# A minibinder series against the acetylase RimI

The starting design was an 83-residue minibinder that rested its second helix against ribosomal protein S18 acetylase RimI, from Micrococcales, and extended its C-terminal tail into a site rich in aromatic side chains. All structures and binding outcomes here were computed, and none was measured.

Target sequence: MPNDAAPAAPARARVAVRRGTPDDVPALAAVHVQAWRETYPGILSDELLANLRVADHERLWRKILTGEWADGVVVGLLDGVVSGFAFAYPGQDPDAPRDLELNMIYALERAKGTGLGQAMLDAAIGDRPALVWVAINNPRARAFYARNGFEPDGASKIIEHWDNVHDIRLVR

Starting binder sequence: MEFDFDLDKDLTDEEVKEILDILTEMRERGENNSLYFVLFQKVFLHSFEDDIDEELEEKIADFAEKFGDEELFENPIRYFRIQ

Predicted structure:
């Protein structure tokens, strides 16, 4: 049988999400550094990106995953390998137009187009109203948020400690 | 500007104190170039280590107060908020 006797069809990448735990700190830090190096060329300087270090980001993730908002961390897996994450928490900005903030969401390039980003967003915030800040010069992220009902609300800021990146706020 | 630190390695508390002096000088001159951001990141991420010496803790707190960065150093989650 031509089609029946063929080698198994190439396995579709299996997407999974789960809550993060402190055991995930090394993997999340590694993914975080790699995701920034993939996302921010042309937005952040090459020197800044080259000097990101996984050990430095482990300090951040340990603080998040042992803190009061650890339950807001979602780990995204592709074929059992951590390949993305999301973090949502009760935002701390004064006068925020939503109680829930999607603070971070990233998927590695190898996980783009697999549905991992959507699965992580759904796990992090469901259908809840939320806000997110996004670099105005990140069109892929902006398109993702627009497909998910986010729209600019008119707020913006310059992030001095990240090379004066121009962020805008989106809400749904 | 050139400096002697190996940014590929973890920095000692003494090295971070030196970097903080450089950042203070750059900030006072209004410099916010790529070197400033690289050095700032190293100081910022080092500040969350559990065992940094008291002199460094005080120096970081003084820097944050001088330049109005106290909220940023109190809540590291907001530091990485760009997407």
């Amino acid at each position: 049988m031509p089609n029946d006797a063929a080698p198994a069809a190439p396995a579709r990448a299996r997407v999974a999400v789960r809550r993060g735990t402190p055991d995930d700190v090394p993997a999340l830090a590694a993914v975080h550094v790699q995701a920034w190096r993939e996302t921010y060329p042309g937005i952040l300087s090459d020197e800044l990106l080259a000097n990101l270090r996984v050990a430095d980001h482990e300090r951040l993730w340990r603080k998040i995953l042992t803190g009061e908002w650890a339950d807001g961390v979602v780990v995204g897996l592709l074929d059992g390998v951590v390949s993305g994450f999301a973090f949502a928490y009760p935002g701390q900005d004064p006068d925020a137009p939503r109680d829930l903030e999607l603070n971070m969401i990233y998927a590695l390039e190898r996980a783009k187009g697999t549905g991992l980003g959507q699965a992580m967003l759904d796990a992090a915030i469901g259908d809840r109203p939320a806000l997110v800040w996004v670099a105005i010069n990140n069109p892929r992220a902006r398109a993702f948020y627009a497909r998910n009902g986010f729209e600019p609300d008119g707020a913006s800021k310059i992030i001095e400690h990240w090379d004066n990146v121009h962020d805008i706020r989106l809400v749904r | 500007m050139e400096f002697d630190f190996d940014l590929d390695k973890d920095l000692t508390d003494e090295e971070v104190k030196e970097i903080l002096d450089i950042l203070t000088e750059m900030r006072e001159r209004g410099e916010n170039n790529s070197l400033y951001f690289v050095l700032f990141q190293k100081v910022f991420l080092h500040s969350f280590e559990d065992d940094i010496d008291e002199e460094l803790e005080e120096k970081i707190a003084d820097f944050a107060e001088k330049f109005g960065d106290e909220e940023l150093f109190e809540n590291p989650i907001r530091y990485f908020r760009i997407q």

On the binder's second helix, Phe37, Phe40 and Gln41 lay against the target loop spanning Glu160 to Asp163. Binder Asp8, Lys42 and Glu49 formed salt bridges with target Arg53, Asp56 and Arg59, respectively. In the tail, Ile77, Phe80 and Ile82 met largely hydrophobic surfaces. Each candidate carried mutations in the binder and was compared with the reference, the best design up to that point.

## Phe40→Tyr + Ile82→Leu

With Phe40→Tyr + Ile82→Leu, predicted binding was essentially unchanged. Helix position 40 lost its steady contact with target His161. In the tail, Leu82 kept target Trp36, Tyr40, Leu44 and Trp162 as neighbours and exchanged Ile159 for Val165, suggesting room for either aliphatic shape. The starting design remained the reference.

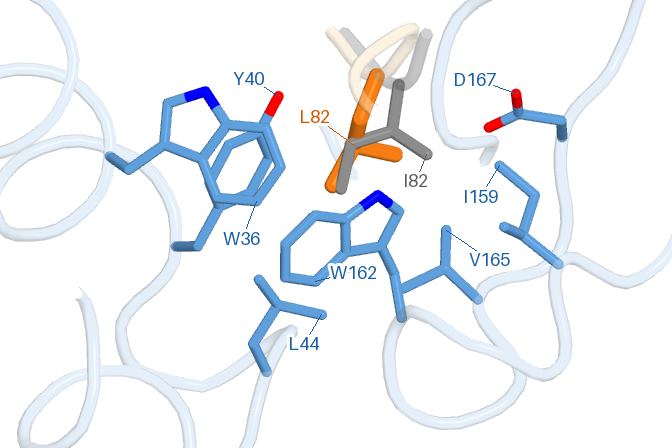
Ile82→Leu is shown with the old side chain gray, the new one orange and target residues blue, including Trp36, Tyr40 and Trp162. Dashes in these pictures mark polar contacts in a single prediction; the description keeps to bonds found in a majority of the models.

## Leu7→Phe

The Leu7→Phe candidate was predicted to be on par with the reference and was not kept. Both side chains at this loop position only grazed target Arg53, so the larger ring apparently had little to engage.

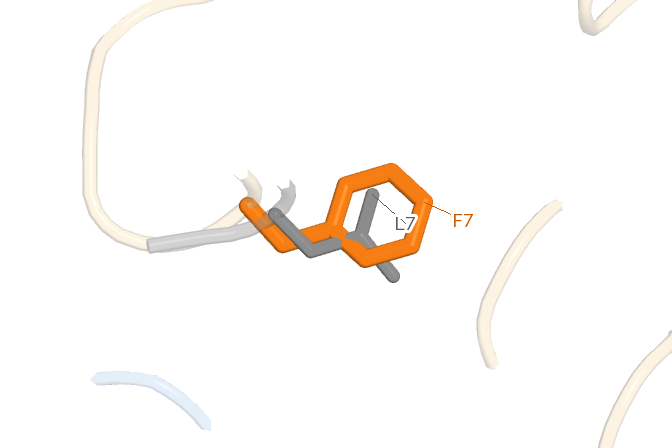
Leu7→Phe is shown with the old binder laid onto the new pose and no target residue close enough to draw.

## Gln41→Tyr + Leu45→Arg

With Gln41→Tyr + Leu45→Arg, the binder was expected to hold the target more loosely. Tyr41 retained target Trp162 and added Leu52 and His57, while Arg45 retained target Asp56 and added Leu60. In the tail, however, Phe80 lost target Trp36 and His57, and Ile77 lost target Ile64. Bulkier helix residues may have displaced the tail, though neither mutation could be blamed alone. Both were dropped.

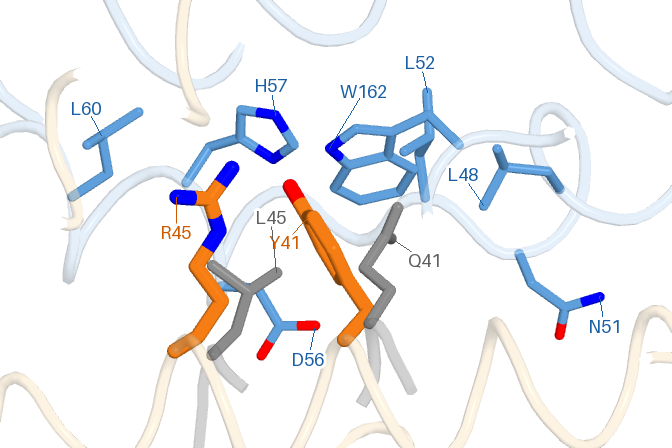
Gln41→Tyr + Leu45→Arg is shown with target Leu52, Asp56, His57, Leu60 and Trp162.

## Pro76→Tyr

Pro76→Tyr appeared strongly detrimental to predicted binding and was rejected. The proline had rested against target Lys63 at the start of the tail, whereas the variant could not be placed reliably. Lost backbone restraint or added bulk might have been responsible.

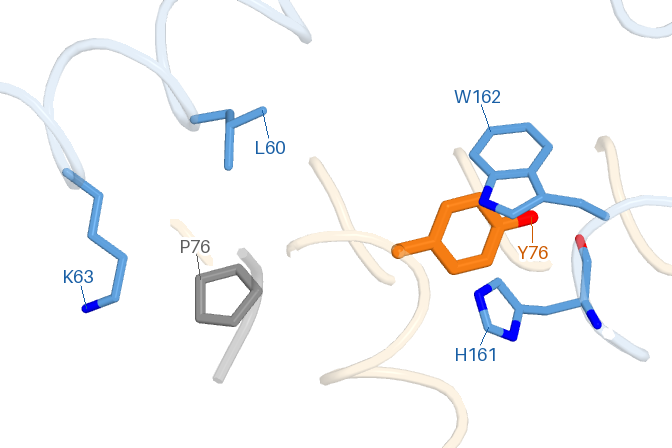
Pro76→Tyr is laid onto the earlier design's pose, with target Leu60, Lys63, His161 and Trp162.

## Asp10→Leu + Ile82→Leu

Overall, Asp10→Leu + Ile82→Leu left modelled binding about the same. Loop position 10 only brushed target Ala55 and Arg59, with leucine also skimming Asp56. Binder Leu82 again traded target Ile159 for Val165, consistent with an even hydrophobic exchange. Neither mutation was retained.

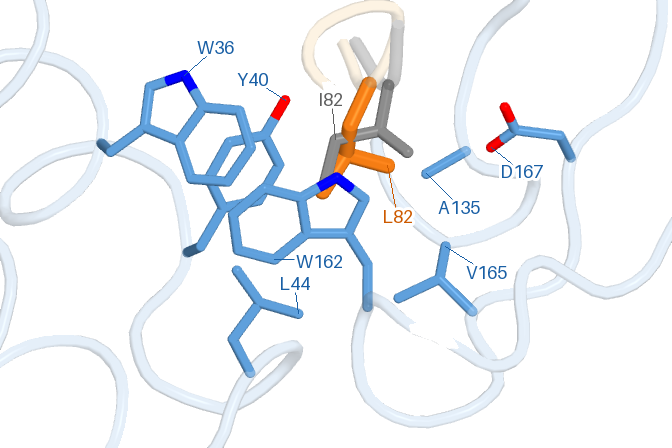
Ile82→Leu is shown among target Trp36, Tyr40, Leu44, Trp162 and Val165.

## Asp8→His + Phe40→Tyr

For Asp8→His + Phe40→Tyr, the prediction was little change from the reference, which stayed in place. His8 replaced the salt bridge to target Arg53 with a backbone hydrogen bond, while binder Asp10 took up the bridge, perhaps compensating. Tyr40 lay against target His161, as phenylalanine had.

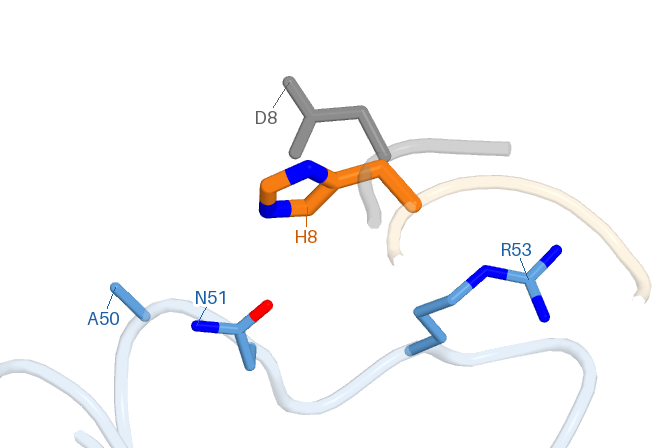
Asp8→His is shown beside target Ala50, Asn51 and Arg53.

## Lys42→Leu + Gln83→Lys

The Lys42→Leu + Gln83→Lys candidate was predicted to bind far more loosely and was discarded. Lys42 had paired with target Asp56, and the terminal Gln83 had made hydrogen bonds to target Tyr145 and the backbone of Leu102, Asn103 and Ile105. No dependable arrangement emerged for the variant, and this comparison could not separate the two mutations.

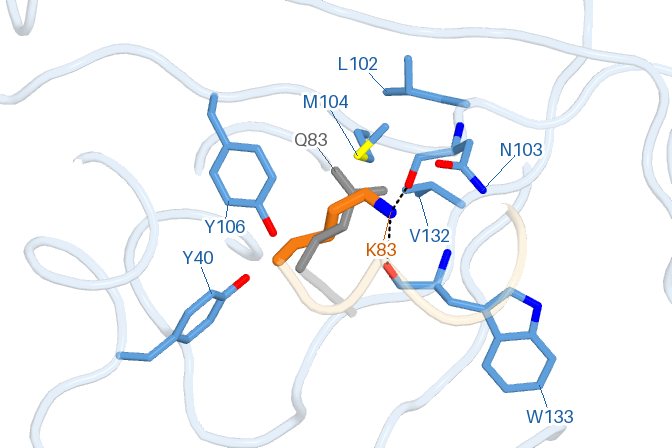
Gln83→Lys is shown with target Tyr40, Leu102, Asn103, Met104 and Tyr106.

## Lys42→Arg

With Lys42→Arg, the binder was expected to hold the target much as the reference did. Arginine preserved the salt bridge to target Asp56 and packed against the nearby, like-charged Arg53, whose binder partner switched from Asp8 to Asp10. Either positive side chain seemed adequate, and lysine stayed.

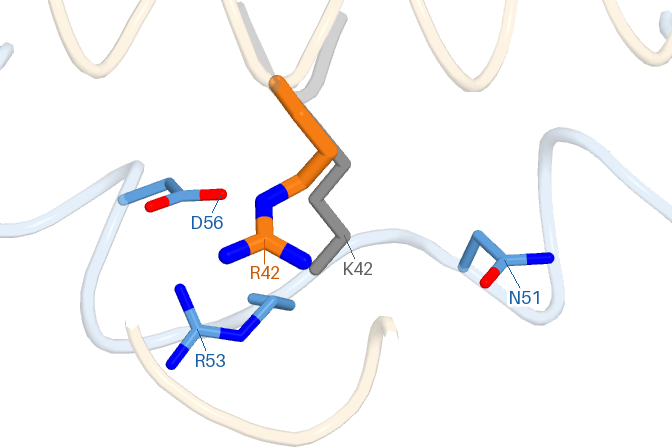
Lys42→Arg is shown beside target Asn51, Arg53 and Asp56.

## Asn32→Met + Ile77→Pro

Asn32→Met + Ile77→Pro appeared beneficial to predicted binding. Loop residue Asn32 had scarcely reached target Asn164, whereas Met32 lay against target Glu160. In the tail, Ile77 had contacted target Ile64, Trp69, Phe87 and Tyr89; Pro77 instead met target Leu60 and made a backbone hydrogen bond to Asn103.

Methionine's reach or proline's rigidity may have helped, but neither was tested alone. Both were carried forward in the new reference.

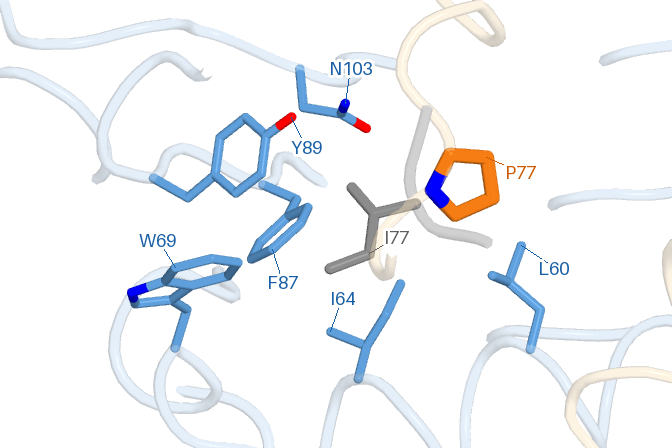
Ile77→Pro is shown with target Leu60, Ile64, Trp69, Phe87, Tyr89 and Asn103.

## Lys42→Leu

The verdict on Lys42→Leu alone was much poorer predicted binding. Lysine had bridged to target Asp56 and donated a hydrogen bond to the backbone of target Asn51. Leucine could supply neither interaction, and the variant had no reliable placement. Given the tolerance for arginine, positive charge probably mattered here, and its loss might also have accounted for the earlier result with Gln83→Lys. Lysine was retained.

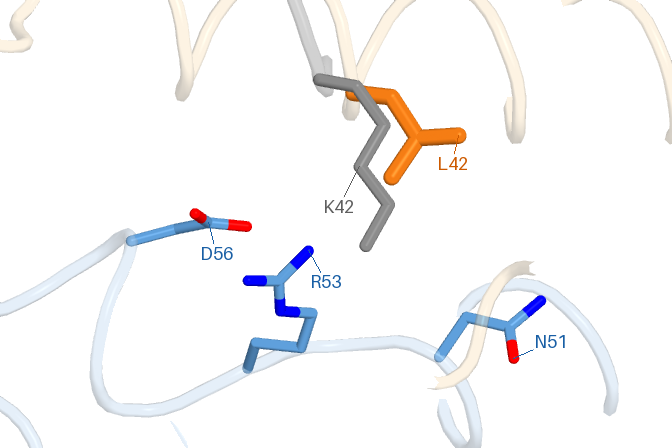
Lys42→Leu is shown beside target Asn51, Arg53 and Asp56.

## Phe40→Ile

With Phe40→Ile, computed binding was weakened relative to the reference. Phe40 now touched both His161 and Trp162 of the target, but isoleucine reached only His161. Binder Gln41 and Phe44 also lost their contacts with that tryptophan. Since tyrosine had been tolerated in earlier pairs, a broad aromatic ring seemed to suit this position, and phenylalanine stayed.

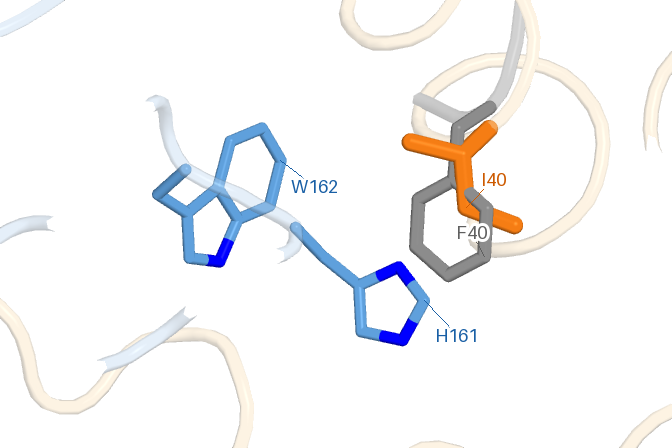
Phe40→Ile is shown against target His161 and Trp162.

## Phe37→Ser

The Phe37→Ser candidate was predicted to bind more tightly. Phenylalanine had simply leaned on target His161 and Asp163. Serine formed hydrogen bonds to the backbone of both and to the Asp163 side chain, while binder Gln41 gained contact with target Leu48. A small hydroxyl group plausibly matched this polar loop better than a large nonpolar ring. This candidate became the reference.

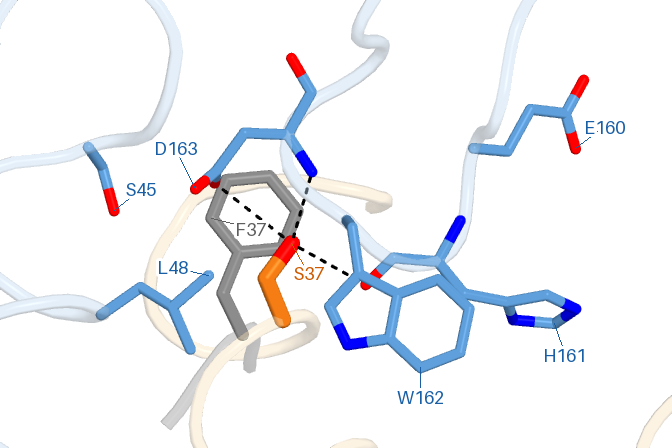
Phe37→Ser is shown with target Leu48, Glu160, His161, Trp162 and Asp163.

## Phe44→Asp

Phe44→Asp appeared severely detrimental to modelled binding and was rejected. From the second helix, Phe44 had packed against target Trp162. The variant's position was too uncertain to assign contacts, but a short, charged side chain was presumably a poor substitute for a ring beside tryptophan.

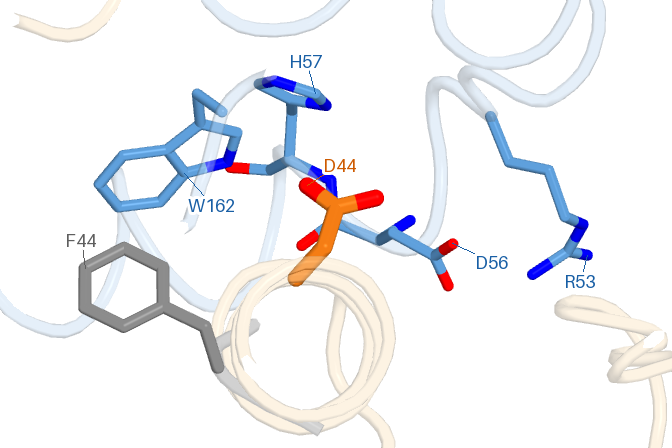
Phe44→Asp is laid onto the earlier design's pose, with target Arg53, Asp56, His57 and Trp162.

## Ser37→His

The net result of Ser37→His was poorer predicted binding. Histidine kept a hydrogen bond to target Asp163 and added one to the backbone of Glu160, but packing replaced serine's bonds to the His161 and Asp163 backbone. With both rings ranked below serine, small size probably mattered alongside polarity. Ser37 was kept.

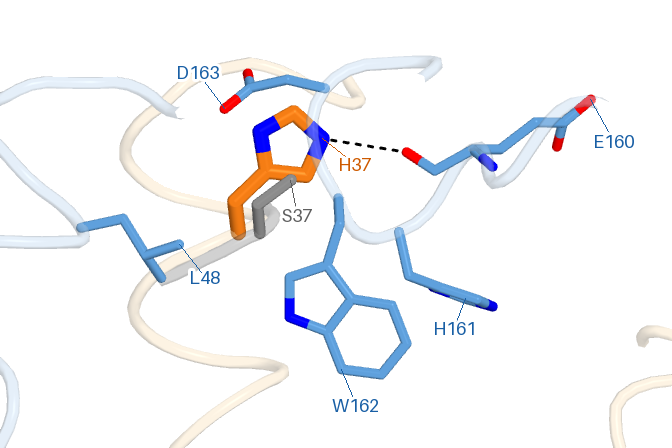
Ser37→His is shown with target Leu48, Glu160, His161, Trp162 and Asp163.

## Gln83→His

For Gln83→His, computed binding was about level with the reference. By this stage the terminal glutamine had lost its original hydrogen bonds and rested only on target Ala141. Histidine made glancing contacts with that residue and others, including target Thr39 and Asn138, so apparently little was at stake. Glutamine stayed.

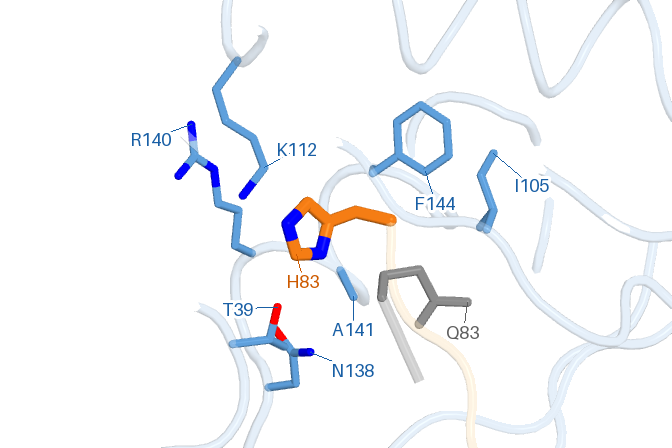
Gln83→His is shown with target Thr39, Ile105, Asn138 and Ala141.

## Arg78→His

The Arg78→His candidate was predicted to bind about as well as the reference and was not adopted. Tail residue Arg78 had paired with target Asp93 in the starting design, but now only skirted target Tyr89, Gln92 and Asn103. Histidine was similarly peripheral, near target Tyr89, Gln92 and Asp93, which probably explained the tolerance.

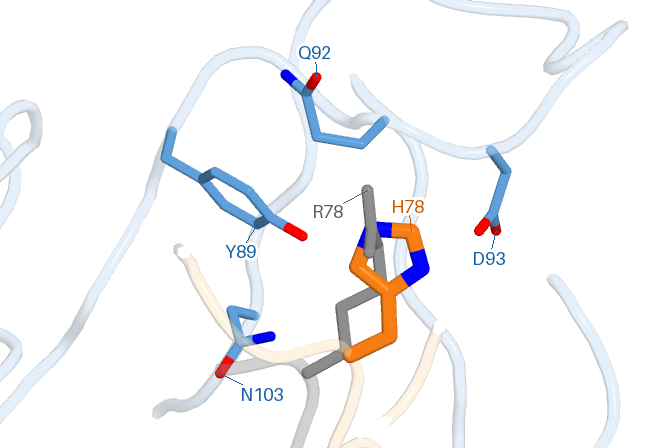
Arg78→His is shown with target Tyr89, Gln92, Asp93 and Asn103.

## The final design and what the target favored

The best design combined Asn32→Met + Phe37→Ser + Ile77→Pro and ranked far above the start in predicted binding.

Final binder sequence: MEFDFDLDKDLTDEEVKEILDILTEMRERGEMNSLYSVLFQKVFLHSFEDDIDEELEEKIADFAEKFGDEELFENPPRYFRIQ

In its confidently modelled interface, the tail had shifted. Binder Pro76 occupied the target patch of Trp69, Phe87 and Tyr89 once held by binder Ile77. Binder Tyr79 lay against target His32, Trp36, Leu60, Met104 and Trp162, while binder Phe80 met target Leu44, Ile159, Trp162 and Val165.

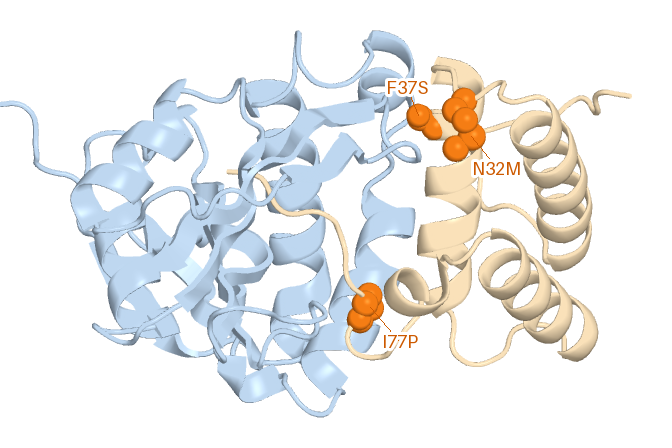
The whole final complex is shown with the target pale blue, the binder pale orange and side chains that differ from the start as orange spheres.

The predictions favored a second helix fitted closely to the target's His161, Trp162 and Asp163, with a small hydrogen-bonding residue at binder position 37 and aromatic rings at 40 and 44. They also favored lysine or arginine at 42, facing target Asp56, and proline at 76, leading into a tail whose aromatic residues covered hydrophobic target surface. Binder Met32 and Pro77 were supported only as a pair. Positions 7, 8, 10, 78 and 82 tolerated the substitutions tried, and 83 accepted histidine.

The predictions argued against rings at binder position 37, isoleucine at 40, and tyrosine at 41 combined with arginine at 45. They weighed most heavily against leucine at 42, aspartate at 44 and tyrosine at 76.